# Fitting a nanobody to a DUF1934 protein

How does a binder cover oily side chains when charged ones lie close by? That is the problem posed by this site on a DUF1934 domain-containing protein from a Clostridiales bacterium. Its strands mix nonpolar and aromatic residues with glutamates, and burying a charge without a partner is costly.

Target sequence: MTKNVMISIRGFELGEPGEDITVEAKGDYHYVNGKHYIRYDETTDEPGKVTNNIIKISPNQIEIIKKGVANTTMIFDLDNVTIANYKVPYGQLLLEIDTYLMNIHISDELITVLLNYRLKSNNEVISSNQTEIKVNPDR

Starting nanobody, our first baseline: QVQLQESGGGLVQAGGSLRLSCAASGSSIRNKVMGWYRQAPGKQREFVAISIGDDEKYAGSVKGRFTISRDNAKNTVYLQMNSLEPEDTAVYYCNVFRFLYFYWGQGTQVTVSA

Predicted structure:
Amino acid sequence: MTKNVMISIRGFELGEPGEDITVEAKGDYHYVNGKHYIRYDETTDEPGKVTNNIIKISPNQIEIIKKGVANTTMIFDLDNVTIANYKVPYGQLLLEIDTYLMNIHISDELITVLLNYRLKSNNEVISSNQTEIKVNPDR
Amino acid sequence: QVQLQESGGGLVQAGGSLRLSCAASGSSIRNKVMGWYRQAPGKQREFVAISIGDDEKYAGSVKGRFTISRDNAKNTVYLQMNSLEPEDTAVYYCNVFRFLYFYWGQGTQVTVSA
Repeated sequence: MTKNVMISIRGFELGEPGEDITVEAKGDYHYVNGKHYIRYDETTDEPGKVTNNIIKISPNQIEIIKKGVANTTMIFDLDNVTIANYKVPYGQLLLEIDTYLMNIHISDELITVLLNYRLKSNNEVISSNQTEIKVNPDR
Repeated sequence: QVQLQESGGGLVQAGGSLRLSCAASGSSIRNKVMGWYRQAPGKQREFVAISIGDDEKYAGSVKGRFTISRDNAKNTVYLQMNSLEPEDTAVYYCNVFRFLYFYWGQGTQVTVSA
């Protein structure tokens, strides 16, 4: 995998009619202490303001760390329901993340992460999602 | 992508009422986390109201005056604003949390004259 990468994130909601979401970005890749780090910036959470994203891929865990206008660490773990506090300057949202499928494929030409998970807030399931993350060399 | 469009803003005298609408497309709002926020000139965007399923929370400054509601059949969330005060003057934004992100509308201007 090259230092400069193309990131594609595709999501859809299981069991609901609706359009897929696709996010595409350029970013950076690093391999440190047996973990894969993908960094990219976006303005999705607030137009005109940047949030730095870090995707950390471990053998058994995916972390998505947001810093900037949005601040959170979201942990996807098959063995545990995790809790994220999604903080913005004007409030916060507590999320329970119940991950029940995680497939990770890593090669020199492609990193693919596939996640199936439920999001809960206030003891209500707010969505059941599939998220696919693809990381390609930016040559 | 989910798209949100606010409407119903305008100029109103103090003590008056407005109802803001936020129409969503590209996703159902059923069971989604949706909210209203506002930004006055030179200030940070601030929380107004949030709806999660049947639960609602309000900022202290608007509690008792503002009511968030939704109509799932119209895929629309509302903010009923009563007893408006000049300090309520702001651009009002709705948002939804979907696929690990907040998505925002373009905003609608509310101006409350003395």

All structures and binding outcomes here are computational estimates, and none has been measured. Numbering runs sequentially along each chain, without an antibody scheme. Every swap is in the binder, and each design is made from and compared with the baseline, the best so far.

## Design 1

Q: Is predicted binding worse or better with Asp55Thr + Leu100Phe?

A: Far better, and both swaps enter the baseline. In CDR3, Phe100 keeps leucine's contacts with target Met74, Tyr117 and Leu119 and adds Phe76, Leu95 and Ile97. In CDR2, Thr55 gives up a hydrogen bond to target Asn122. Fuller nonpolar packing plausibly explains the gain, though neither swap is tested alone.

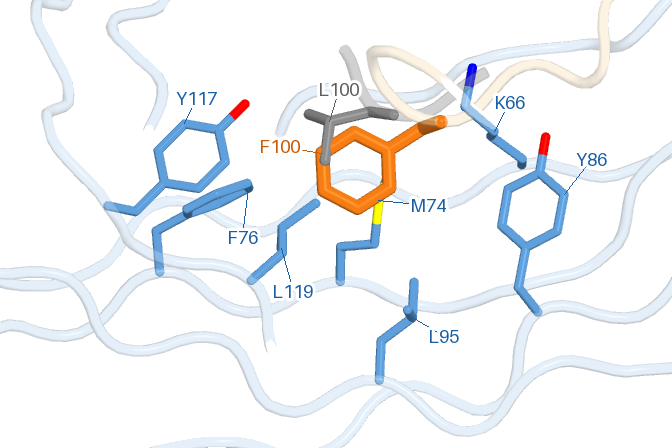
Leu100Phe near target Met74, Phe76 and Tyr117, with the old side chain gray, the new one orange and target residues blue. Here and below, any dashes link polar atoms that lie close in one sampled model; the text follows the consensus of the predictions, so the two can differ.

## Design 2

Q: With Ile52Leu + Gly53Arg + Lys57Ile, would the modelled binder lose grip?

A: No, its predicted grip tightens, and all three CDR2 swaps join the baseline. The binder shifts position. Residue 52 leaves target Ser121 for Leu93 and Leu95, Arg53 forms a salt bridge with target Glu124, and Ile57 lies against the target stretch from Val88 to Leu93, which lysine did not engage. Each pairing makes chemical sense, but we cannot divide the credit.

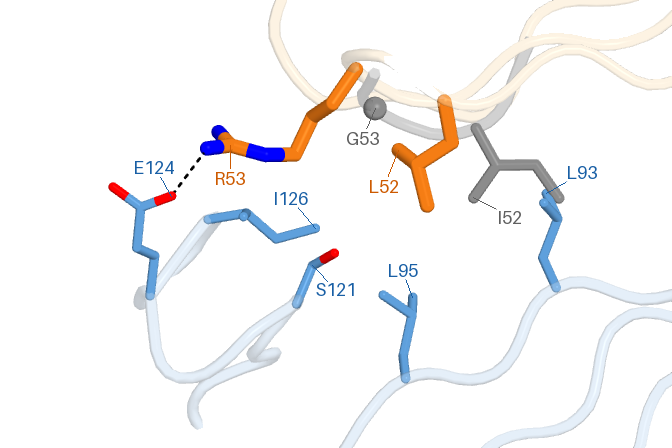
Ile52Leu + Gly53Arg near target Leu93, Leu95 and Glu124, with the old binder laid onto the new pose.

## Design 3

Q: What is the computed verdict on Phe99Tyr?

A: Unfavorable: weaker binding. In CDR3, Phe99 rests on target Gly11, Phe12, Glu13, Ile21 and Asn129. Tyrosine keeps only Phe12 and Ile21, suggesting that the added hydroxyl disturbs the ring's fit.

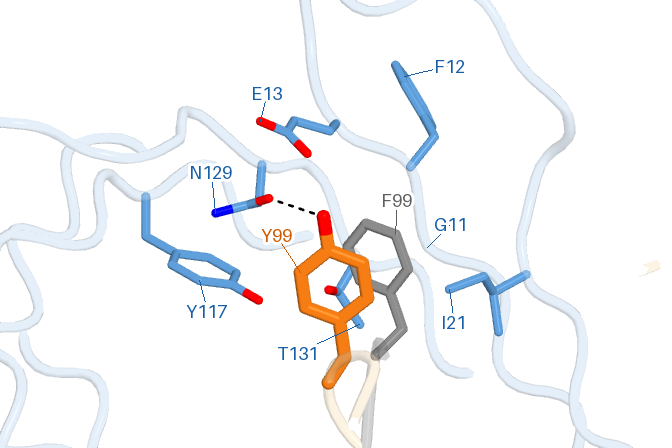
Phe99Tyr near target Gly11, Phe12 and Ile21.

## Design 4

Q: Does Phe99Tyr + Tyr101Asn make predicted binding worse or better?

A: Worse. Tyr99 now hydrogen-bonds to the backbone of target Glu13, while Asn101 trades packing on target Val23 and Glu42 for hydrogen bonds to Thr22 and Glu42. Several binder residues lose touch with target Ile21. The new polar bonds apparently do not repay the lost packing.

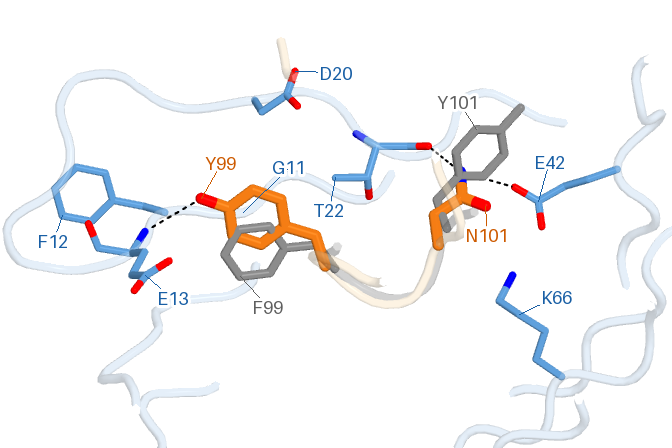
Phe99Tyr + Tyr101Asn near target Glu13, Thr22 and Glu42.

## Design 5

Q: Would Phe99Gly loosen the modelled grip?

A: Yes, it is predicted to loosen. Without a side chain, residue 99 only grazes target Ile21, and neighboring Phe100 loses target Ile9. The ring seems to supply packing that nothing else replaces.

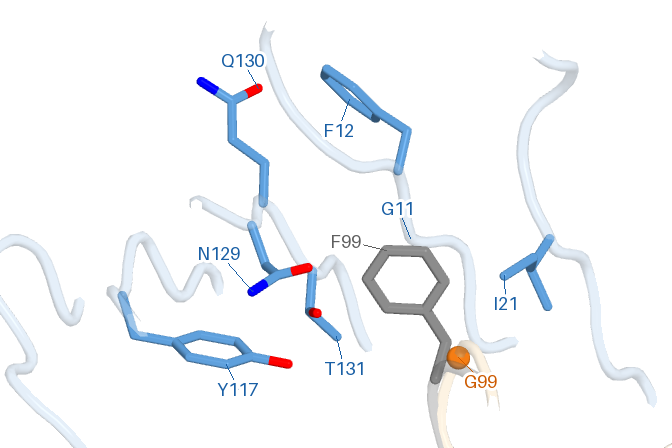
Phe99Gly near target Gly11, Phe12 and Ile21.

## Design 6

Q: What is the verdict on Phe99Leu + Tyr101Arg + Phe102Asp?

A: Indifferent: predicted binding is about the same, so the baseline stands. Leu99 preserves most of phenylalanine's contacts. Arg101 keeps target Val23 and forms a salt bridge with Glu42. Asp102 exchanges packing on target Lys66, Ala70 and Tyr86 for a hydrogen bond to Tyr86. Gains and losses may cancel.

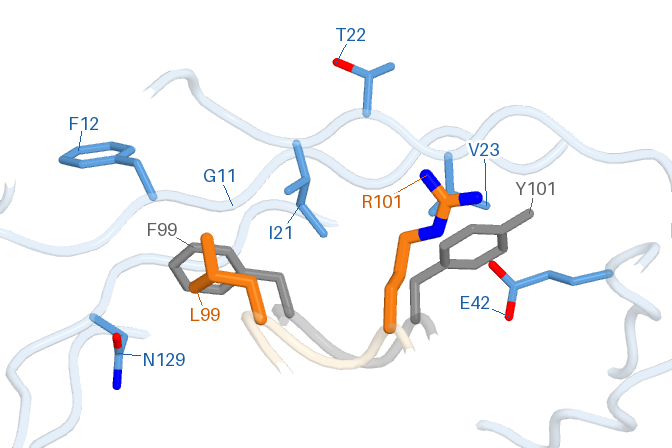
Phe99Leu + Tyr101Arg near target Phe12, Ile21 and Glu42.

## Design 7

Q: Is binding expected to be worse or better with Ser28Arg + Arg53Leu + Tyr103Pro?

A: Worse. In CDR1, Arg28 gains a salt bridge to target Glu16. However, Leu53 cannot pair with target Glu124, Pro103 leaves target Ile21, and binder Arg98 loses its bridge to target Glu13. The added charge pair seems insufficient compensation.

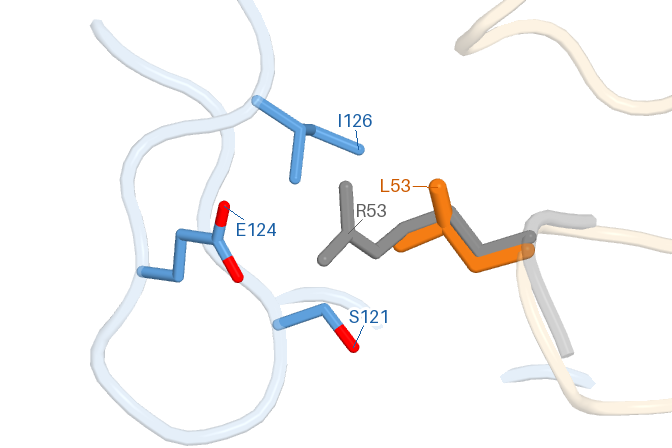
Arg53Leu near target Ser121, Glu124 and Ile126.

## Design 8

Q: If the Phe100Gln variant were made, would it lose grip?

A: No, its predicted grip stays about the same, and the baseline keeps Phe100. Since the shift in design 2, this ring has touched target Ile9, Ile64, Met74, Phe76 and Thr131. Glutamine retains Ile64, Met74 and the backbone hydrogen bond to target Lys66. The contacts do not explain why shedding the rest costs so little.

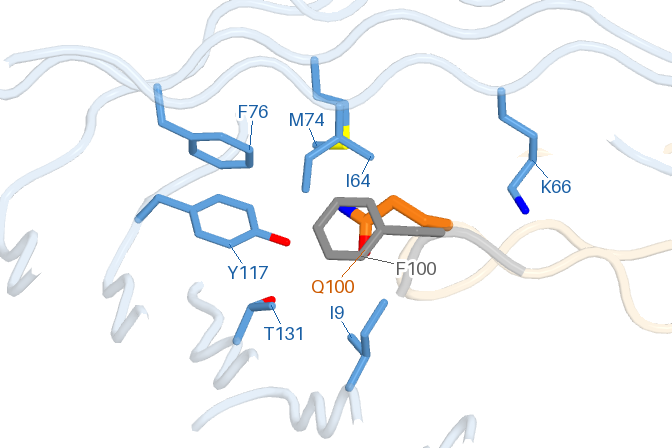
Phe100Gln near target Ile64, Lys66 and Met74.

## Design 9

Q: How do the predictions judge Asn31Val + Val33Tyr?

A: Very unfavorably: much weaker binding. In CDR1, Val31 loses asparagine's hydrogen bond to the backbone of target Ile126. Tyr33 keeps target Leu93 but loses Tyr86, and the binder moves. The missing bond, the bulky ring or both could be responsible.

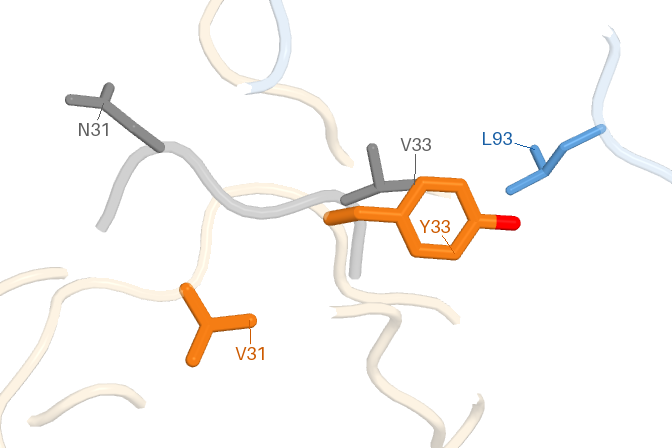
Asn31Val + Val33Tyr near target Leu93, with the old binder laid onto the new pose.

## Design 10

Q: Is modelled binding worse or better with Lys32Glu + Phe100Trp?

A: Far worse. Binder Lys32 forms a salt bridge with target Glu13, whereas Glu32 puts negative beside negative. Trp100 keeps target Met74 and Phe76 but loses Ile9, Ile64 and Thr131. Repulsion is a likely contributor, although the larger ring may also fit poorly.

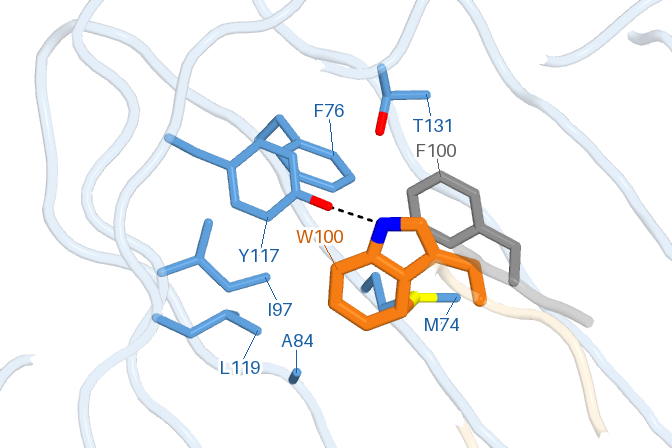
Phe100Trp near target Met74, Phe76 and Thr131.

## Design 11

Q: Would Tyr101Trp + Tyr103Leu cost the binder some grip?

A: Yes, the predicted grip loosens. Trp101 keeps target Val23 and reaches Ile9 and Ile21, but leaves Glu42. Leu103 only brushes target Ile21, where tyrosine made firm contact. Extra nonpolar surface at one position does not guarantee an overall gain.

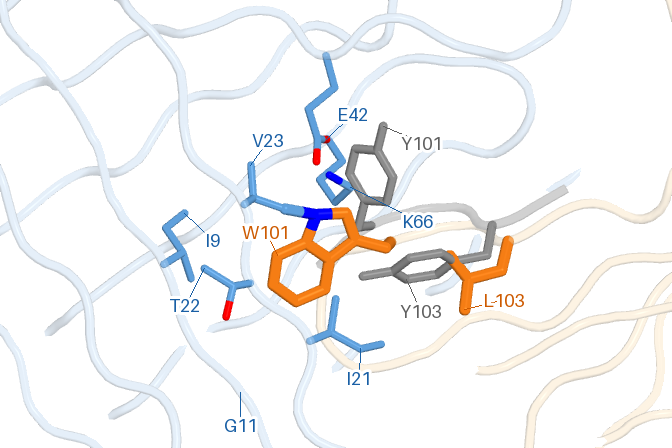
Tyr101Trp + Tyr103Leu near target Ile21, Val23 and Glu42.

## Design 12

Q: What is the computed verdict on Val33Ile?

A: Favorable: stronger binding, and Ile33 joins the baseline. It touches target Tyr86 and Leu93, just as valine does, while binder Phe102 gains target Thr51. The extra carbon probably fills the space more snugly while preserving valine's branched shape.

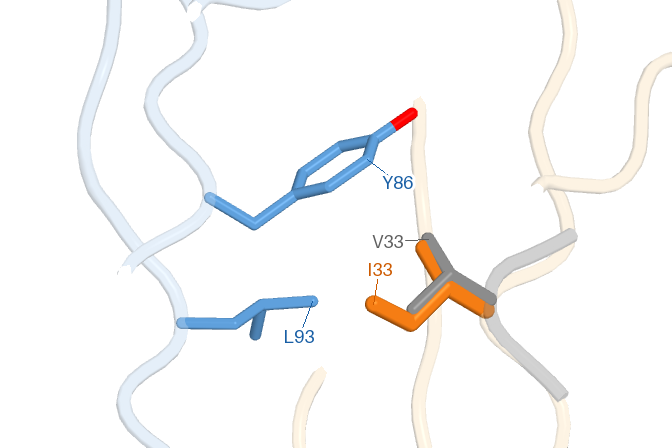
Val33Ile near target Tyr86 and Leu93.

## Design 13

Q: Is predicted binding worse or better with Ile33Thr + Tyr58Glu + Phe100Gly?

A: Far worse. The swaps put a polar group where isoleucine met target Tyr86 and Leu93, add a charge where tyrosine skimmed target Tyr90, and remove the ring beside target Met74. No reliable binding arrangement emerges, so we cannot describe new contacts or single out a cause.

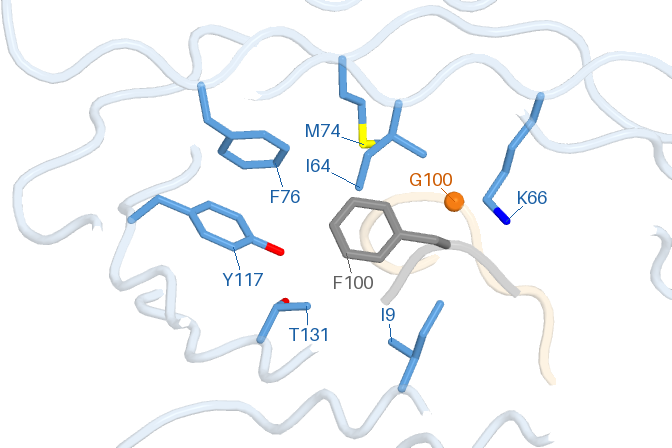
Phe100Gly with target Ile64, Met74 and Phe76.

## Design 14

Q: With Ile50Asn + Leu52Arg, would the modelled binder lose grip?

A: Yes, its predicted grip loosens greatly. The original CDR2 pair covers target Tyr86, Val88, Leu93 and Leu95. Asn50 finds no lasting partner, Arg52 instead hydrogen-bonds to target Ser121, and the binder shifts. Polar side chains seem poorly suited to this oily patch.

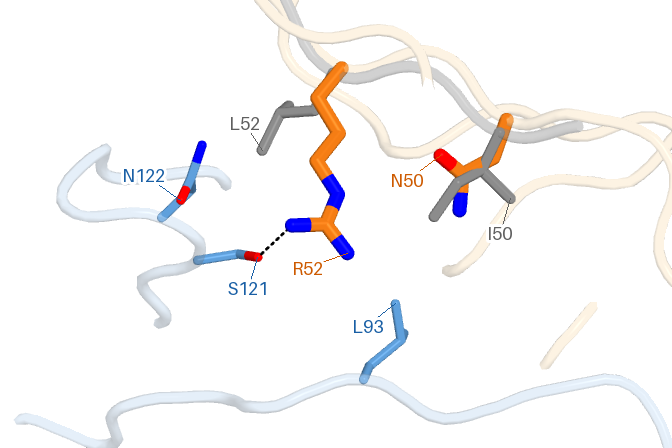
Ile50Asn + Leu52Arg near target Leu93 and Ser121, with the old binder laid onto the new pose.

## Design 15

Q: What is the verdict on Phe99Trp?

A: Unfavorable: weaker predicted binding. Tryptophan leaves the surface around target Phe12 and Ile21 for Met74, Leu95 and Leu119, while binder Phe100 loses Met74. The larger ring appears to compete with its own neighbor.

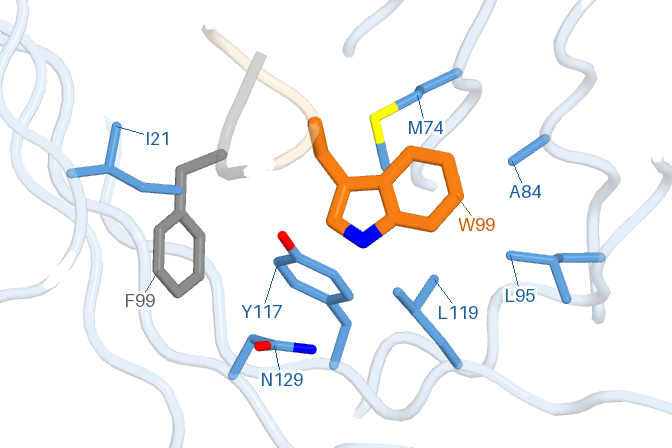
Phe99Trp near target Met74, Leu95 and Leu119.

## Design 16

Q: Is computed binding worse or better with Gly26His + Leu52Ser + Phe100Tyr?

A: Far worse. In CDR1, His26 goes from glycine's lack of contact to merely skimming target Pro17 and Gly18. Ser52 keeps target Leu93 but loses Leu95, and Tyr100 loses target Ile9, Phe76 and Thr131. Glutamine sheds those same contacts at little cost in design 8, so their loss alone is an unlikely explanation.

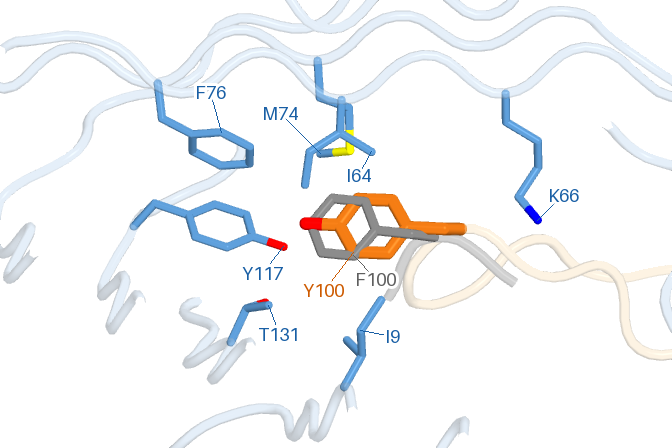
Phe100Tyr near target Ile64, Lys66 and Met74.

## Design 17

Q: Would Arg98Gly + Phe99Leu + Phe102Asp loosen the grip?

A: Yes, it is expected to loosen. Gly98 forfeits the salt bridge to target Glu13, and Leu99 moves over to target Met74, Phe76, Tyr117 and Leu119. Asp102 trades broad packing for a bridge to target Lys66, but sits near negative Glu42. Design 6 tolerates Leu99 and Asp102 alongside Arg101, so losing Arg98, lacking Arg101 or both may matter.

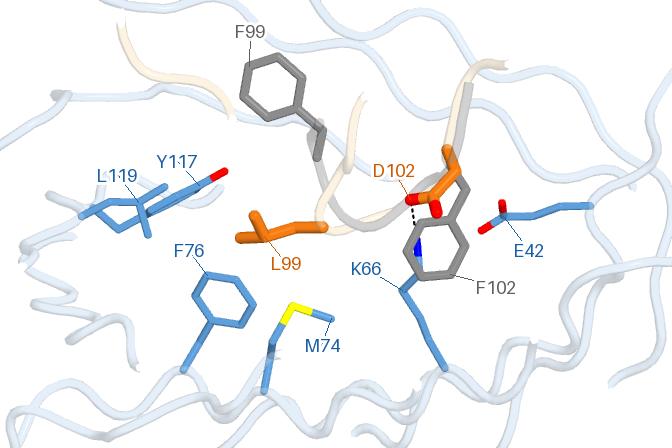
Phe99Leu + Phe102Asp near target Glu42, Lys66 and Met74, with the old binder laid onto the new pose.

## Design 18

Q: How do the predictions judge Asn31Phe + Leu52Phe + Phe99Leu?

A: Unfavorably: weaker binding. Phe31 lies against target Glu124 and Ile126 but loses the hydrogen bond to Ile126's backbone. Phe52 adds target Ser121 and Ile126, and Leu99 keeps phenylalanine's partners. The lost bond may contribute, but the contacts do not settle the cause.

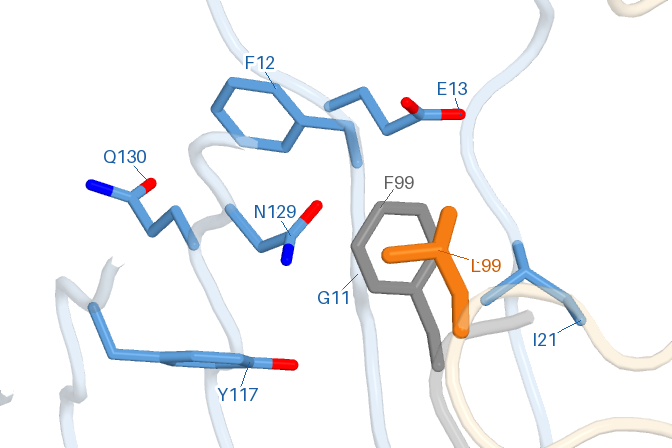
Phe99Leu near target Phe12, Ile21 and Asn129.

## What this target wants

The best overall is design 12, carrying Val33Ile + Ile52Leu + Gly53Arg + Asp55Thr + Lys57Ile + Leu100Phe. Its modelled interface is confident, and its predicted binding is far better than the starting nanobody's.

Final sequence: QVQLQESGGGLVQAGGSLRLSCAASGSSIRNKIMGWYRQAPGKQREFVAISLRDTEIYAGSVKGRFTISRDNAKNTVYLQMNSLEPEDTAVYYCNVFRFFYFYWGQGTQVTVSA

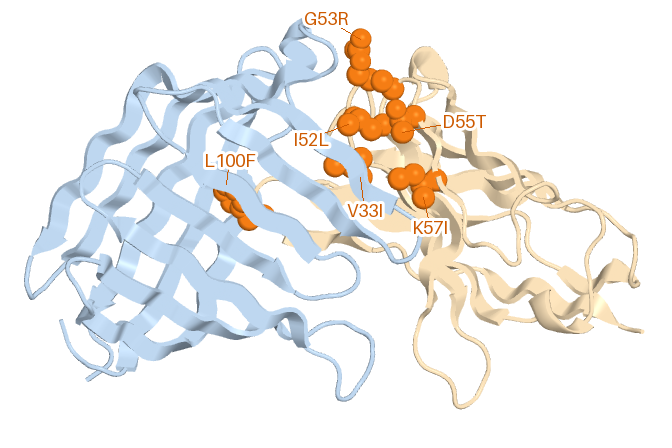
The whole final complex, with the target pale blue, the binder pale orange and side chains that differ from the start as orange spheres.

The predictions favor aliphatic side chains at binder positions 33, 50, 52 and 57, covering target Tyr86, Val88, Leu93 and Leu95. Only Ile33 has its benefit shown in isolation.

In CDR3, they favor Phe99 against target Phe12 and Ile21, where tyrosine, tryptophan and glycine each do worse. Phe100 fits beside target Ile64 and Met74, although glutamine does about as well. Aromatic residues at binder positions 101 to 103 extend the packing, with some room for polar replacements in combination.

Around these patches, the favored design pairs binder Lys32 and Arg98 with target Glu13, Arg53 with target Glu124, and Asn31 with the backbone of target Ile126. On evidence mostly from combined swaps, the predictions advise against removing those partners, placing an acid beside target Glu13, or putting polar groups or bulky rings at binder positions 33 and 52.